The starting design is a 65-residue minibinder that rests its first and third helices against an antitoxin from Hyphomicrobiales.

Target: MVEFAQSPDVVRLAAVARLFGGTSTFRKMPRSPLEAHEILLHGLPSKALLHFVDNLVFLRWDDSFAKAIGMSHRTYQRHTAENTGQLNSEQSGRAWKLAEILTKATSIFGSKDEAEQWLERPAIGLDQRKPIDLLATPAGVELVEDFLARLEYGVYA

Starting design: EEPNYSDEELLRRFFRLYAGAPSEDLKELAARFKALIERINNPKVKKRLQRFYDEEILPYLERLQ

This is the structural model for those sequences.
Amino acid sequence: MVEFAQSPDVVRLAAVARLFGGTSTFRKMPRSPLEAHEILLHGLPSKALLHFVDNLVFLRWDDSFAKAIGMSHRTYQRHTAENTGQLNSEQSGRAWKLAEILTKATSIFGSKDEAEQWLERPAIGLDQRKPIDLLATPAGVELVEDFLARLEYGVYA
Amino acid sequence: EEPNYSDEELLRRFFRLYAGAPSEDLKELAARFKALIERINNPKVKKRLQRFYDEEILPYLERLQ
């Protein structure tokens, strides 16, 4: 019987899901990009977003964060007050992408605290822009992802 | 004065330095990068990190001078 080894993508998916509360949020942890896609299409629960934000040390909810996930401050306040809703699929996908970037940066920089600080500071390799500000658009996301890919594969590979 | 860091920890420190804002003295910053590269034990890792510095970091630092 052929056994399949867990891919690095599965390990990263689990780490991302844990940022949203893991098994306290998801009845079944996503084990593939397709399973993650299904979760995001349905919409992340409010408690997932609240868990994610509540466990940040240096990042916090502000204008840059709101733009990165495509959610107004008023909508965010409703989620904090009610805690029973869902994000729409676009907000869910963008929140997930931010968590993916945070997860990869955590591996590269050695800790979540360092990765959060990187997101908030102007970066040499990103034209002195804060990475969190670049996440407001798909083009900016590509710049951030390309930056992290260069670090990961240019030196660690 | 400095702990005897593993190559993995040296890489993390190098990337933390690179990810930081360039608010420091540029000559001091360049010296700190070079010092970290020199401490790498594995010659393949050192060569890759030196190439990364030469291609990604040094051109940027030269523009700021």

Residues numbered above 100 are the target's, and the rest are the binder's. Helix 1 lies along a largely hydrophobic surface that includes F109, W118, L151, V155 and Y156. Helix 3 meets V155, R150 and the target's loop residue I124. All structures and changes in binding here come from computation, not experiment. Each trial mutates the working design, the best one so far.

## Trial 1: positions 11 and 21

With L to K at position 11 and A to Q at position 21, does the variant bind less well than the starting design? Yes, it is predicted to bind far less well. L11 in helix 1 packs against V155 and Y156, while loop residue A21 grazes P122. The variant has no reliable pose. A charge on that hydrophobic patch may be costly, but the two effects cannot be separated.

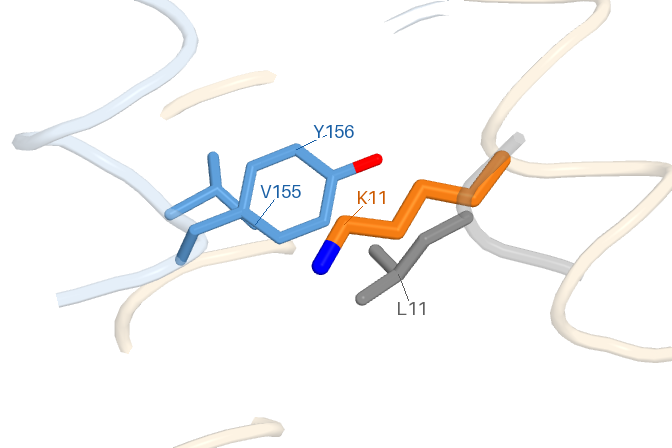
L to K at position 11, overlaid on the earlier pose beside V155 and Y156, with the old side chain gray, the new one orange and target residues blue. Only one of the repeated predictions is pictured each time, with dashes for its possible hydrogen bonds; the description keeps to bonds found in a majority of the models.

## Trial 2: positions 15 and 22

How would binding shift with F to A at position 15 and P to A at position 22? It is predicted to strengthen greatly, and both mutations enter the working design. F15 touches I108, F109, L151, V155 and Y156; alanine keeps only F109 and L151. Position 22 loses Q128 and just brushes I124. Meanwhile F14 reaches V155, A21 reaches I124, and R48 hydrogen-bonds to the V155 backbone. Removing bulk may let the whole binder settle better.

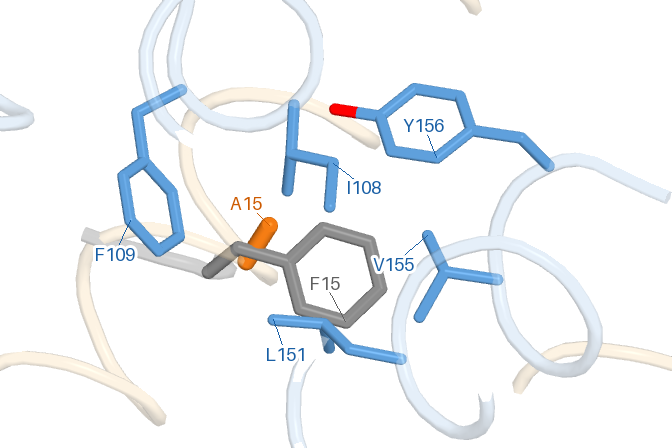
F to A at position 15, with I108, F109, L151, V155 and Y156.

## Trial 3: position 49

How does L to Y at position 49 affect the thermodynamic favourability of binding? The predicted favourability drops sharply. L49 in helix 3 packs against V155, and with tyrosine no dependable pose emerges. The site probably suits a compact hydrophobic side chain better than a long ring with a polar tip.

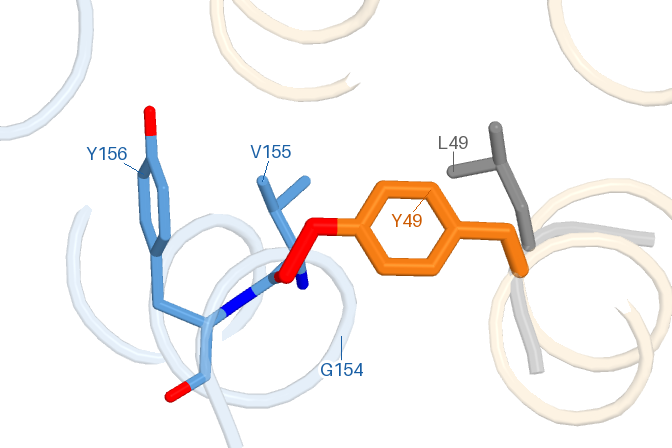
L to Y at position 49, with G154, V155 and Y156.

## Trial 4: positions 19 and 49

Do A to Q at position 19 and L to R at position 49 help or hurt? They hurt predicted binding badly. A19 sits against F109 and W118, and L49 against V155. Both hydrophobic contacts receive longer, polar side chains, and either could explain why the model cannot place the binder with confidence.

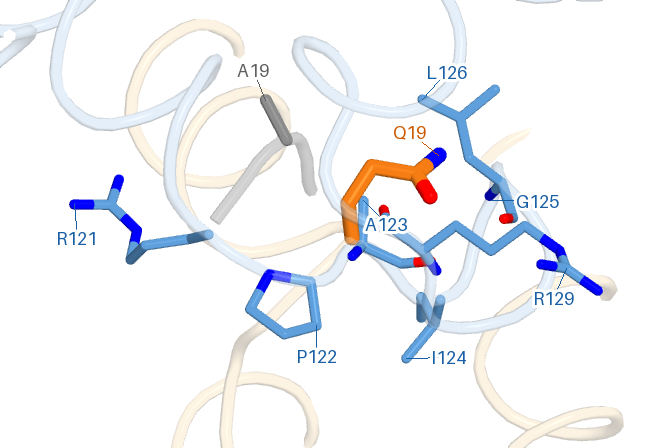
A to Q at position 19, overlaid on the earlier pose beside target residues R121 to L126 and R129.

## Trial 5: positions 16 and 48

In the model, do R to P at position 16 and R to K at position 48 tighten or loosen the complex? They loosen it greatly, leaving the pose uncertain. R16 packs on F109 and E114 and hydrogen-bonds to the F109 backbone. R48 lies against G154 and A157 and bonds to the V155 backbone. Proline may disrupt helix 1, while lysine keeps the charge but lacks arginine's broad hydrogen-bonding group.

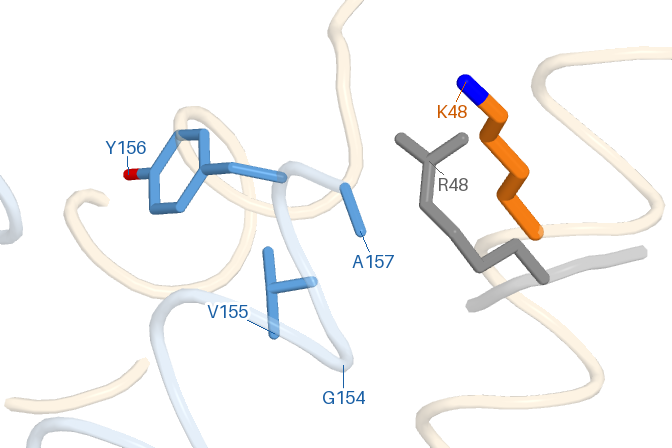
R to K at position 48, overlaid on the earlier pose beside G154 to A157.

## Trial 6: positions 8 and 11

With E to H at position 8 and L to F at position 11, does the variant bind less well than the working design? Yes, far less well, by prediction. H8 adds a contact with Y156, F11 retains leucine's partners, and R63 pairs with D127. However, F14 leaves V155, A15 leaves L151, and R48 loses its hydrogen bond. The new rings may push the binder out of position.

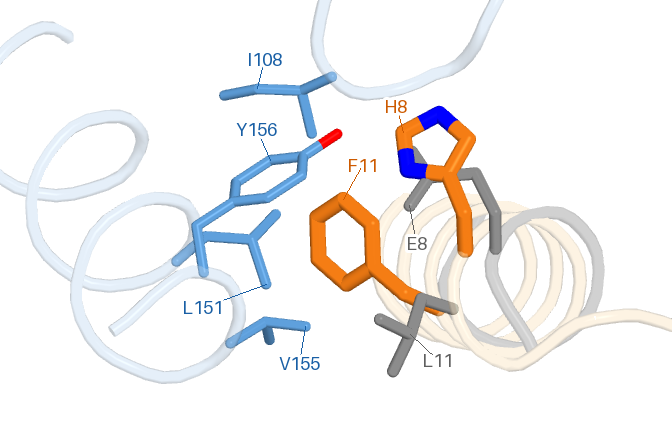
L to F at position 11 and E to H at position 8, with I108, L151, V155 and Y156.

## Trial 7: positions 15 and 64

How would binding shift with A to L at position 15 and L to E at position 64? It would likely weaken. L15 keeps F109 and trades L151 for V155 and Y156, while position 64 lets go of I124. S23 and L26 gain contacts, but F14 and A21 lose theirs, as though renewed bulk at 15 partly reverses trial 2. Position 64 may share the cost.

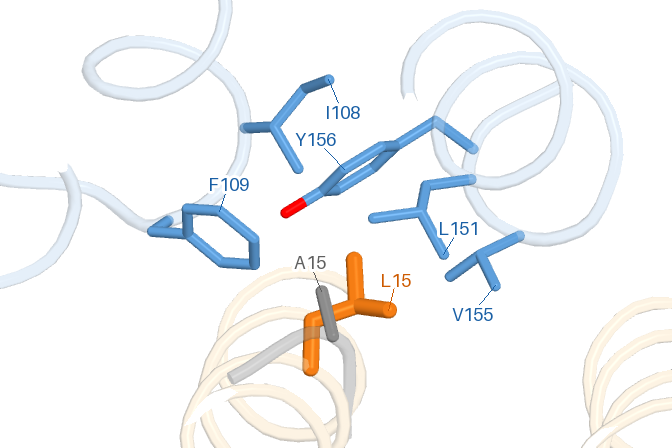
A to L at position 15, with I108, F109, L151, V155 and Y156.

## Trial 8: position 48

What does R to F at position 48 do to the favourability of binding? It falls steeply in the prediction, and no trustworthy pose remains. Phenylalanine's side chain cannot donate arginine's hydrogen bond to the V155 backbone. As the only mutation, it shows that position 48 matters in the model, probably through that bond.

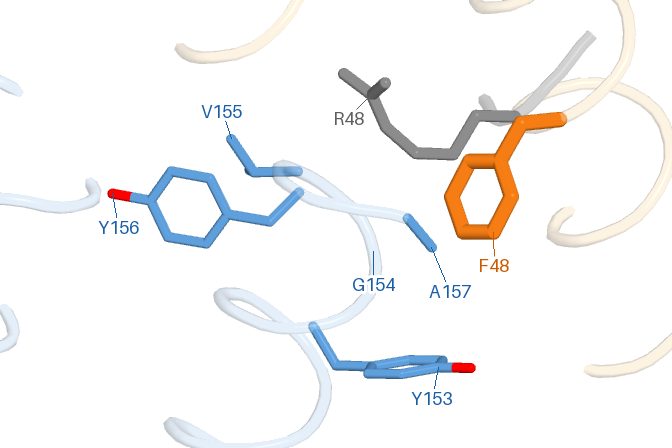
R to F at position 48, with Y153 to A157.

## Trial 9: positions 12 and 20

Do R to K at position 12 and G to V at position 20 help or hurt? They hurt predicted binding. R12 in helix 1 touches F109 and G110 and has a backbone hydrogen bond with Y156; lysine retains only G110. In the loop, V20 packs on W118 and R121, which glycine scarcely reaches. A15 and L26 gain contacts, but A21 and L64 leave I124, perhaps because valine displaces the loop.

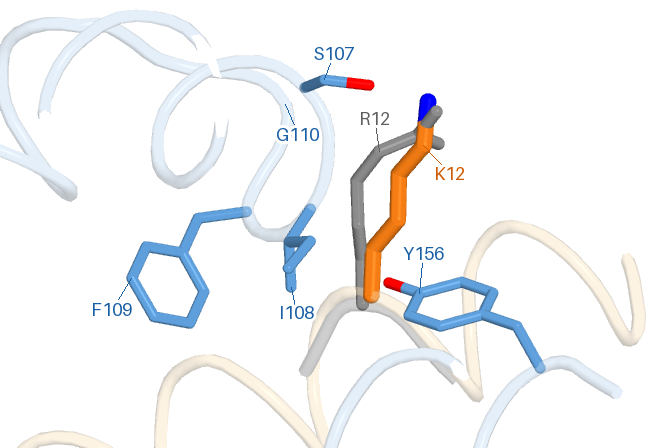
R to K at position 12, with S107 to G110 and Y156.

## Trial 10: positions 11 and 16

Is the modelled complex tightened or loosened by L to F at position 11 and R to G at position 16? It is loosened severely, with no credible pose. Phenylalanine again adds bulk beside V155 and Y156. Glycine removes the side chain that meets F109 and E114, and tends to destabilize helices. Either could be responsible.

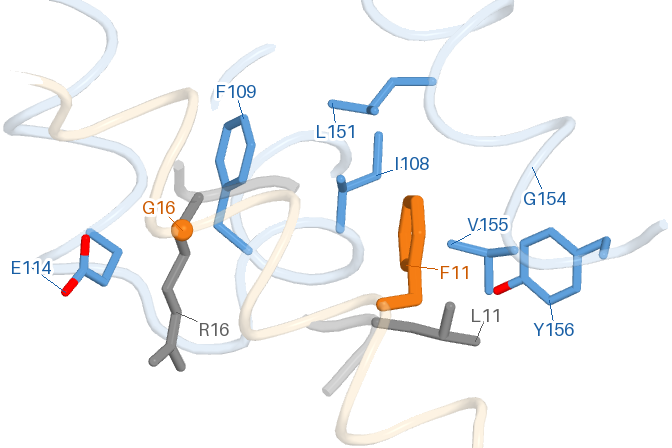
L to F at position 11 and R to G at position 16, with target residues including F109, E114, V155 and Y156.

## Trial 11: positions 8 and 48

Does a variant with E to P at position 8 and R to I at position 48 bind less well? Yes, it is expected to bind much less well. Position 8 has no lasting target contact either way, though proline could disturb helix 1. I48 only skims G154, giving up A157 and the bond to V155, a loss consistent with trial 8.

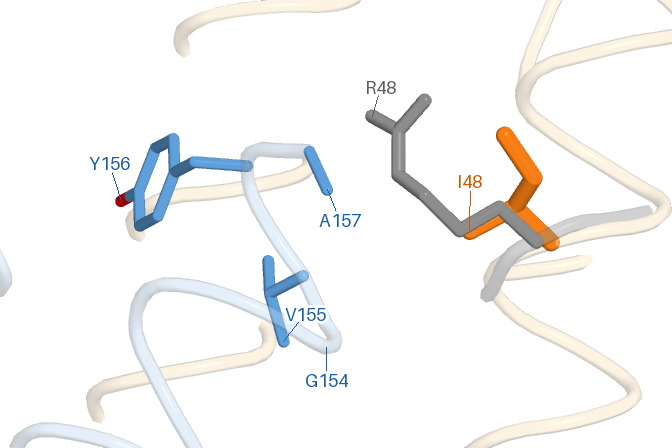
R to I at position 48, with G154 to A157.

## Trial 12: positions 12 and 48

How would binding respond to R to E at position 12 and R to Y at position 48? It would likely weaken greatly. E12 still touches F109 and G110 but loses the bond with Y156. Y48 packs on Y153 and G154 and bonds to the backbone of R150 instead of V155. L11, F14 and A21 also shed contacts, so a hydrogen bond elsewhere appears not to make up for the losses.

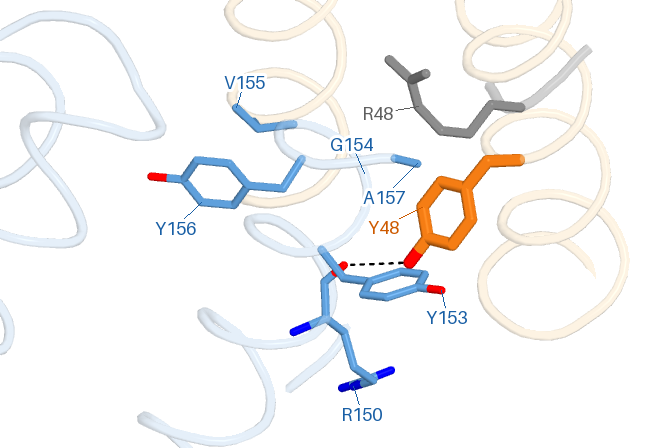
R to Y at position 48, with R150 and Y153 to A157.

## Trial 13: position 19

How is the favourability of binding affected by A to G at position 19? It goes up in the prediction, and the working design takes G19. Alanine packs on F109 and W118; glycine lightly touches these plus A123 and F147, while A15 trades L151 for Y156. Even a methyl group may crowd this spot, which would fit the result with glutamine in trial 4.

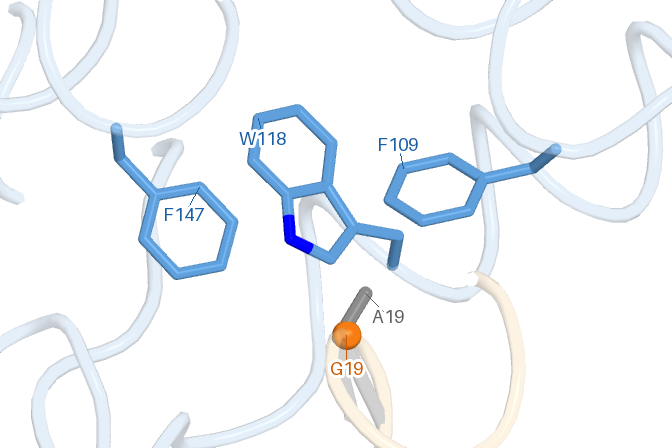
A to G at position 19, with F109, W118 and F147.

## Trial 14: position 11

Does L to Q at position 11 help or hurt? Neither; predicted binding is about the same, and leucine stays. Glutamine retains V155 and Y156 and adds a hydrogen bond to the V155 backbone. R48 swaps its own bond there for packing, and F52 leaves V155, so gains and losses may cancel.

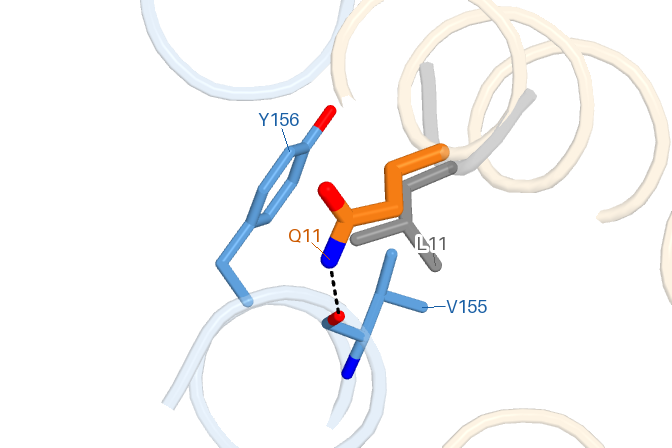
L to Q at position 11, with V155 and Y156.

## Trial 15: positions 11 and 21

In the model, do L to M at position 11 and A to P at position 21 tighten or loosen the complex? They tighten it, and both are kept. Flexible, hydrophobic methionine preserves the packing on V155 and Y156. Position 21 moves from I124 to P122, and G20 takes over its backbone hydrogen bond with I124. R16 gains a salt bridge with E114, and Y18 bonds to R150. Proline may steady the loop, though neither mutation is tested alone.

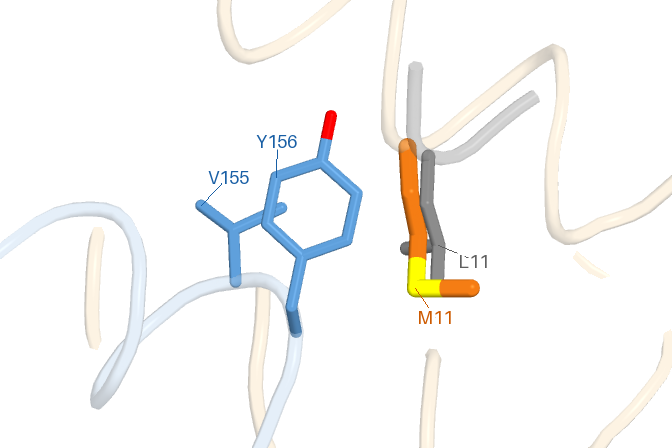
L to M at position 11, with V155 and Y156.

## Trial 16: positions 14 and 16

With F to L at position 14 and R to Y at position 16, does the variant bind less well? Yes, predicted binding is far weaker. The smaller L14 hardly reaches V155. Y16 keeps the packing on F109 and E114 and bonds to R121, but forfeits the salt bridge and the F109 backbone bond. A15 and Y18 lose contacts too. A ring seems a poor substitute for arginine here, although position 14 may contribute.

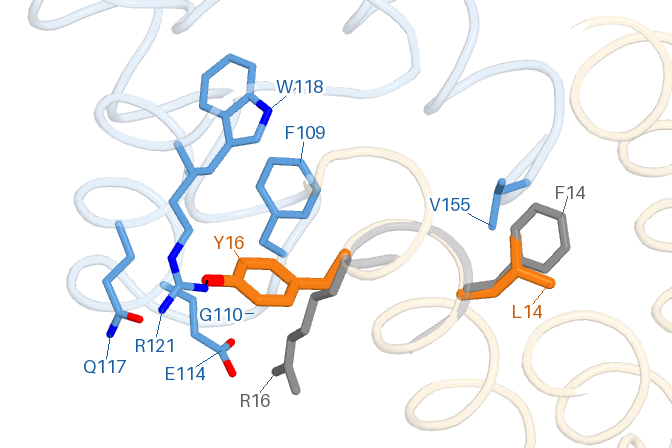
R to Y at position 16 and F to L at position 14, with target residues including F109, E114, R121 and V155.

## Trial 17: positions 22 and 48

How would binding shift with A to W at position 22 and R to L at position 48? It would probably weaken a great deal. Tryptophan packs on I124 and Q128, which alanine only brushes, and P21 gains R121 as A15 loses Y156. L48 retains just A157. The missing bond to V155 is again a plausible cause, though bulk in the loop may also cost something.

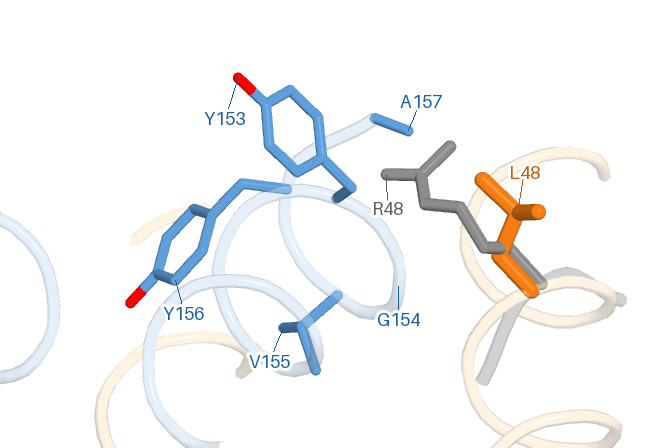
R to L at position 48, with Y153 to A157.

## Trial 18: positions 56 and 60

How do E to D at position 56 and Y to N at position 60 affect the favourability of binding? It is predicted to rise, and both helix 3 mutations join the working design. The shorter D56 keeps the salt bridge with R150. N60 only grazes I124 and G125, where tyrosine packs on I124. A15 loses Y156, and Y18 loses R150 and L151. These contacts do not explain the gain.

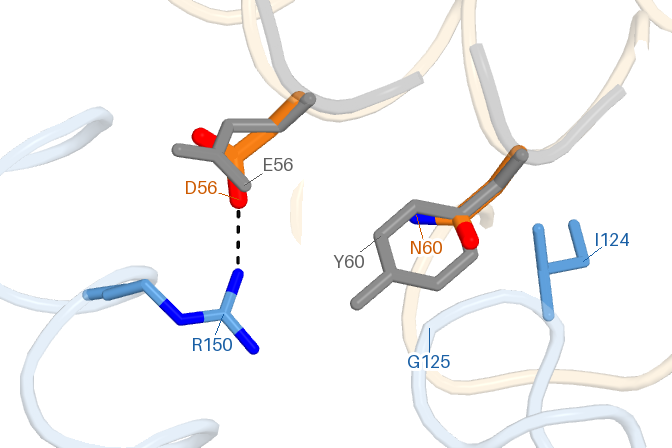
Y to N at position 60 and E to D at position 56, with I124, G125 and R150.

## Trial 19: positions 20 and 63

Do G to S at position 20 and R to K at position 63 help or hurt? Neither, as predicted binding barely moves, so the working design stands. S20 preserves the bond with I124, which needs only backbone atoms, and position 63 has no persistent target contact either way. P21 gains R121 while A15 loses L151.

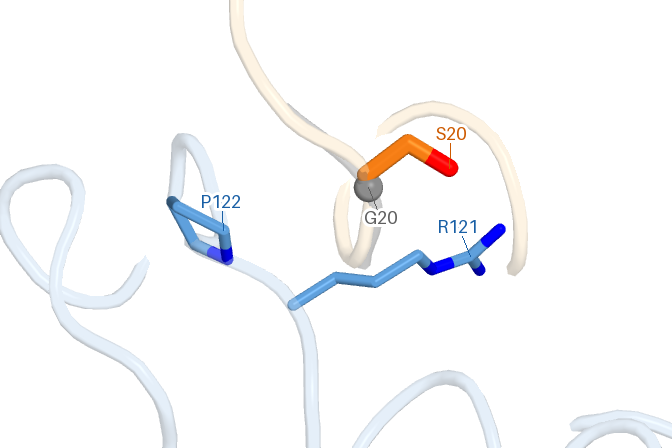
G to S at position 20, with R121 and P122.

## What this target wants

The best design comes from trial 18, is predicted to bind far better than the start, and has a confidently modelled interface. It carries M11, A15, G19, P21, A22, D56 and N60.

Final design: EEPNYSDEELMRRFARLYGGPASEDLKELAARFKALIERINNPKVKKRLQRFYDEDILPNLERLQ

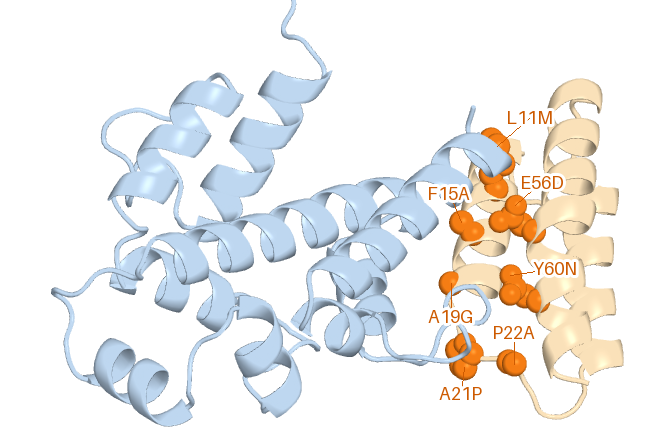
The whole final complex, with the target pale blue, the binder pale orange and side chains that differ from the start as orange spheres.

The predictions favor hydrophobic packing around the target's V155, supplied by M11, F14, L49 and F52. Position 11 accepts methionine, leucine or even glutamine, whereas variants with lysine or phenylalanine fare badly. Facing F109, they favor very small residues: alanine at 15 and glycine at 19. The target's I124 is held by Y18, L29, F33 and the backbone of position 20, in a binder loop that does well with glycine or serine followed by proline and alanine.

Around this core, the predictions favor R48 bonding to the V155 backbone, R16 engaging F109 and E114, and an acidic residue at 56 facing R150. Every variant replacing R12, R16 or R48 does worse, though only R48 is also tested alone. The things to avoid are losing those arginines, placing tyrosine or arginine at 49, and adding bulk at 15 or 19, since extra contact at one position often comes with losses elsewhere.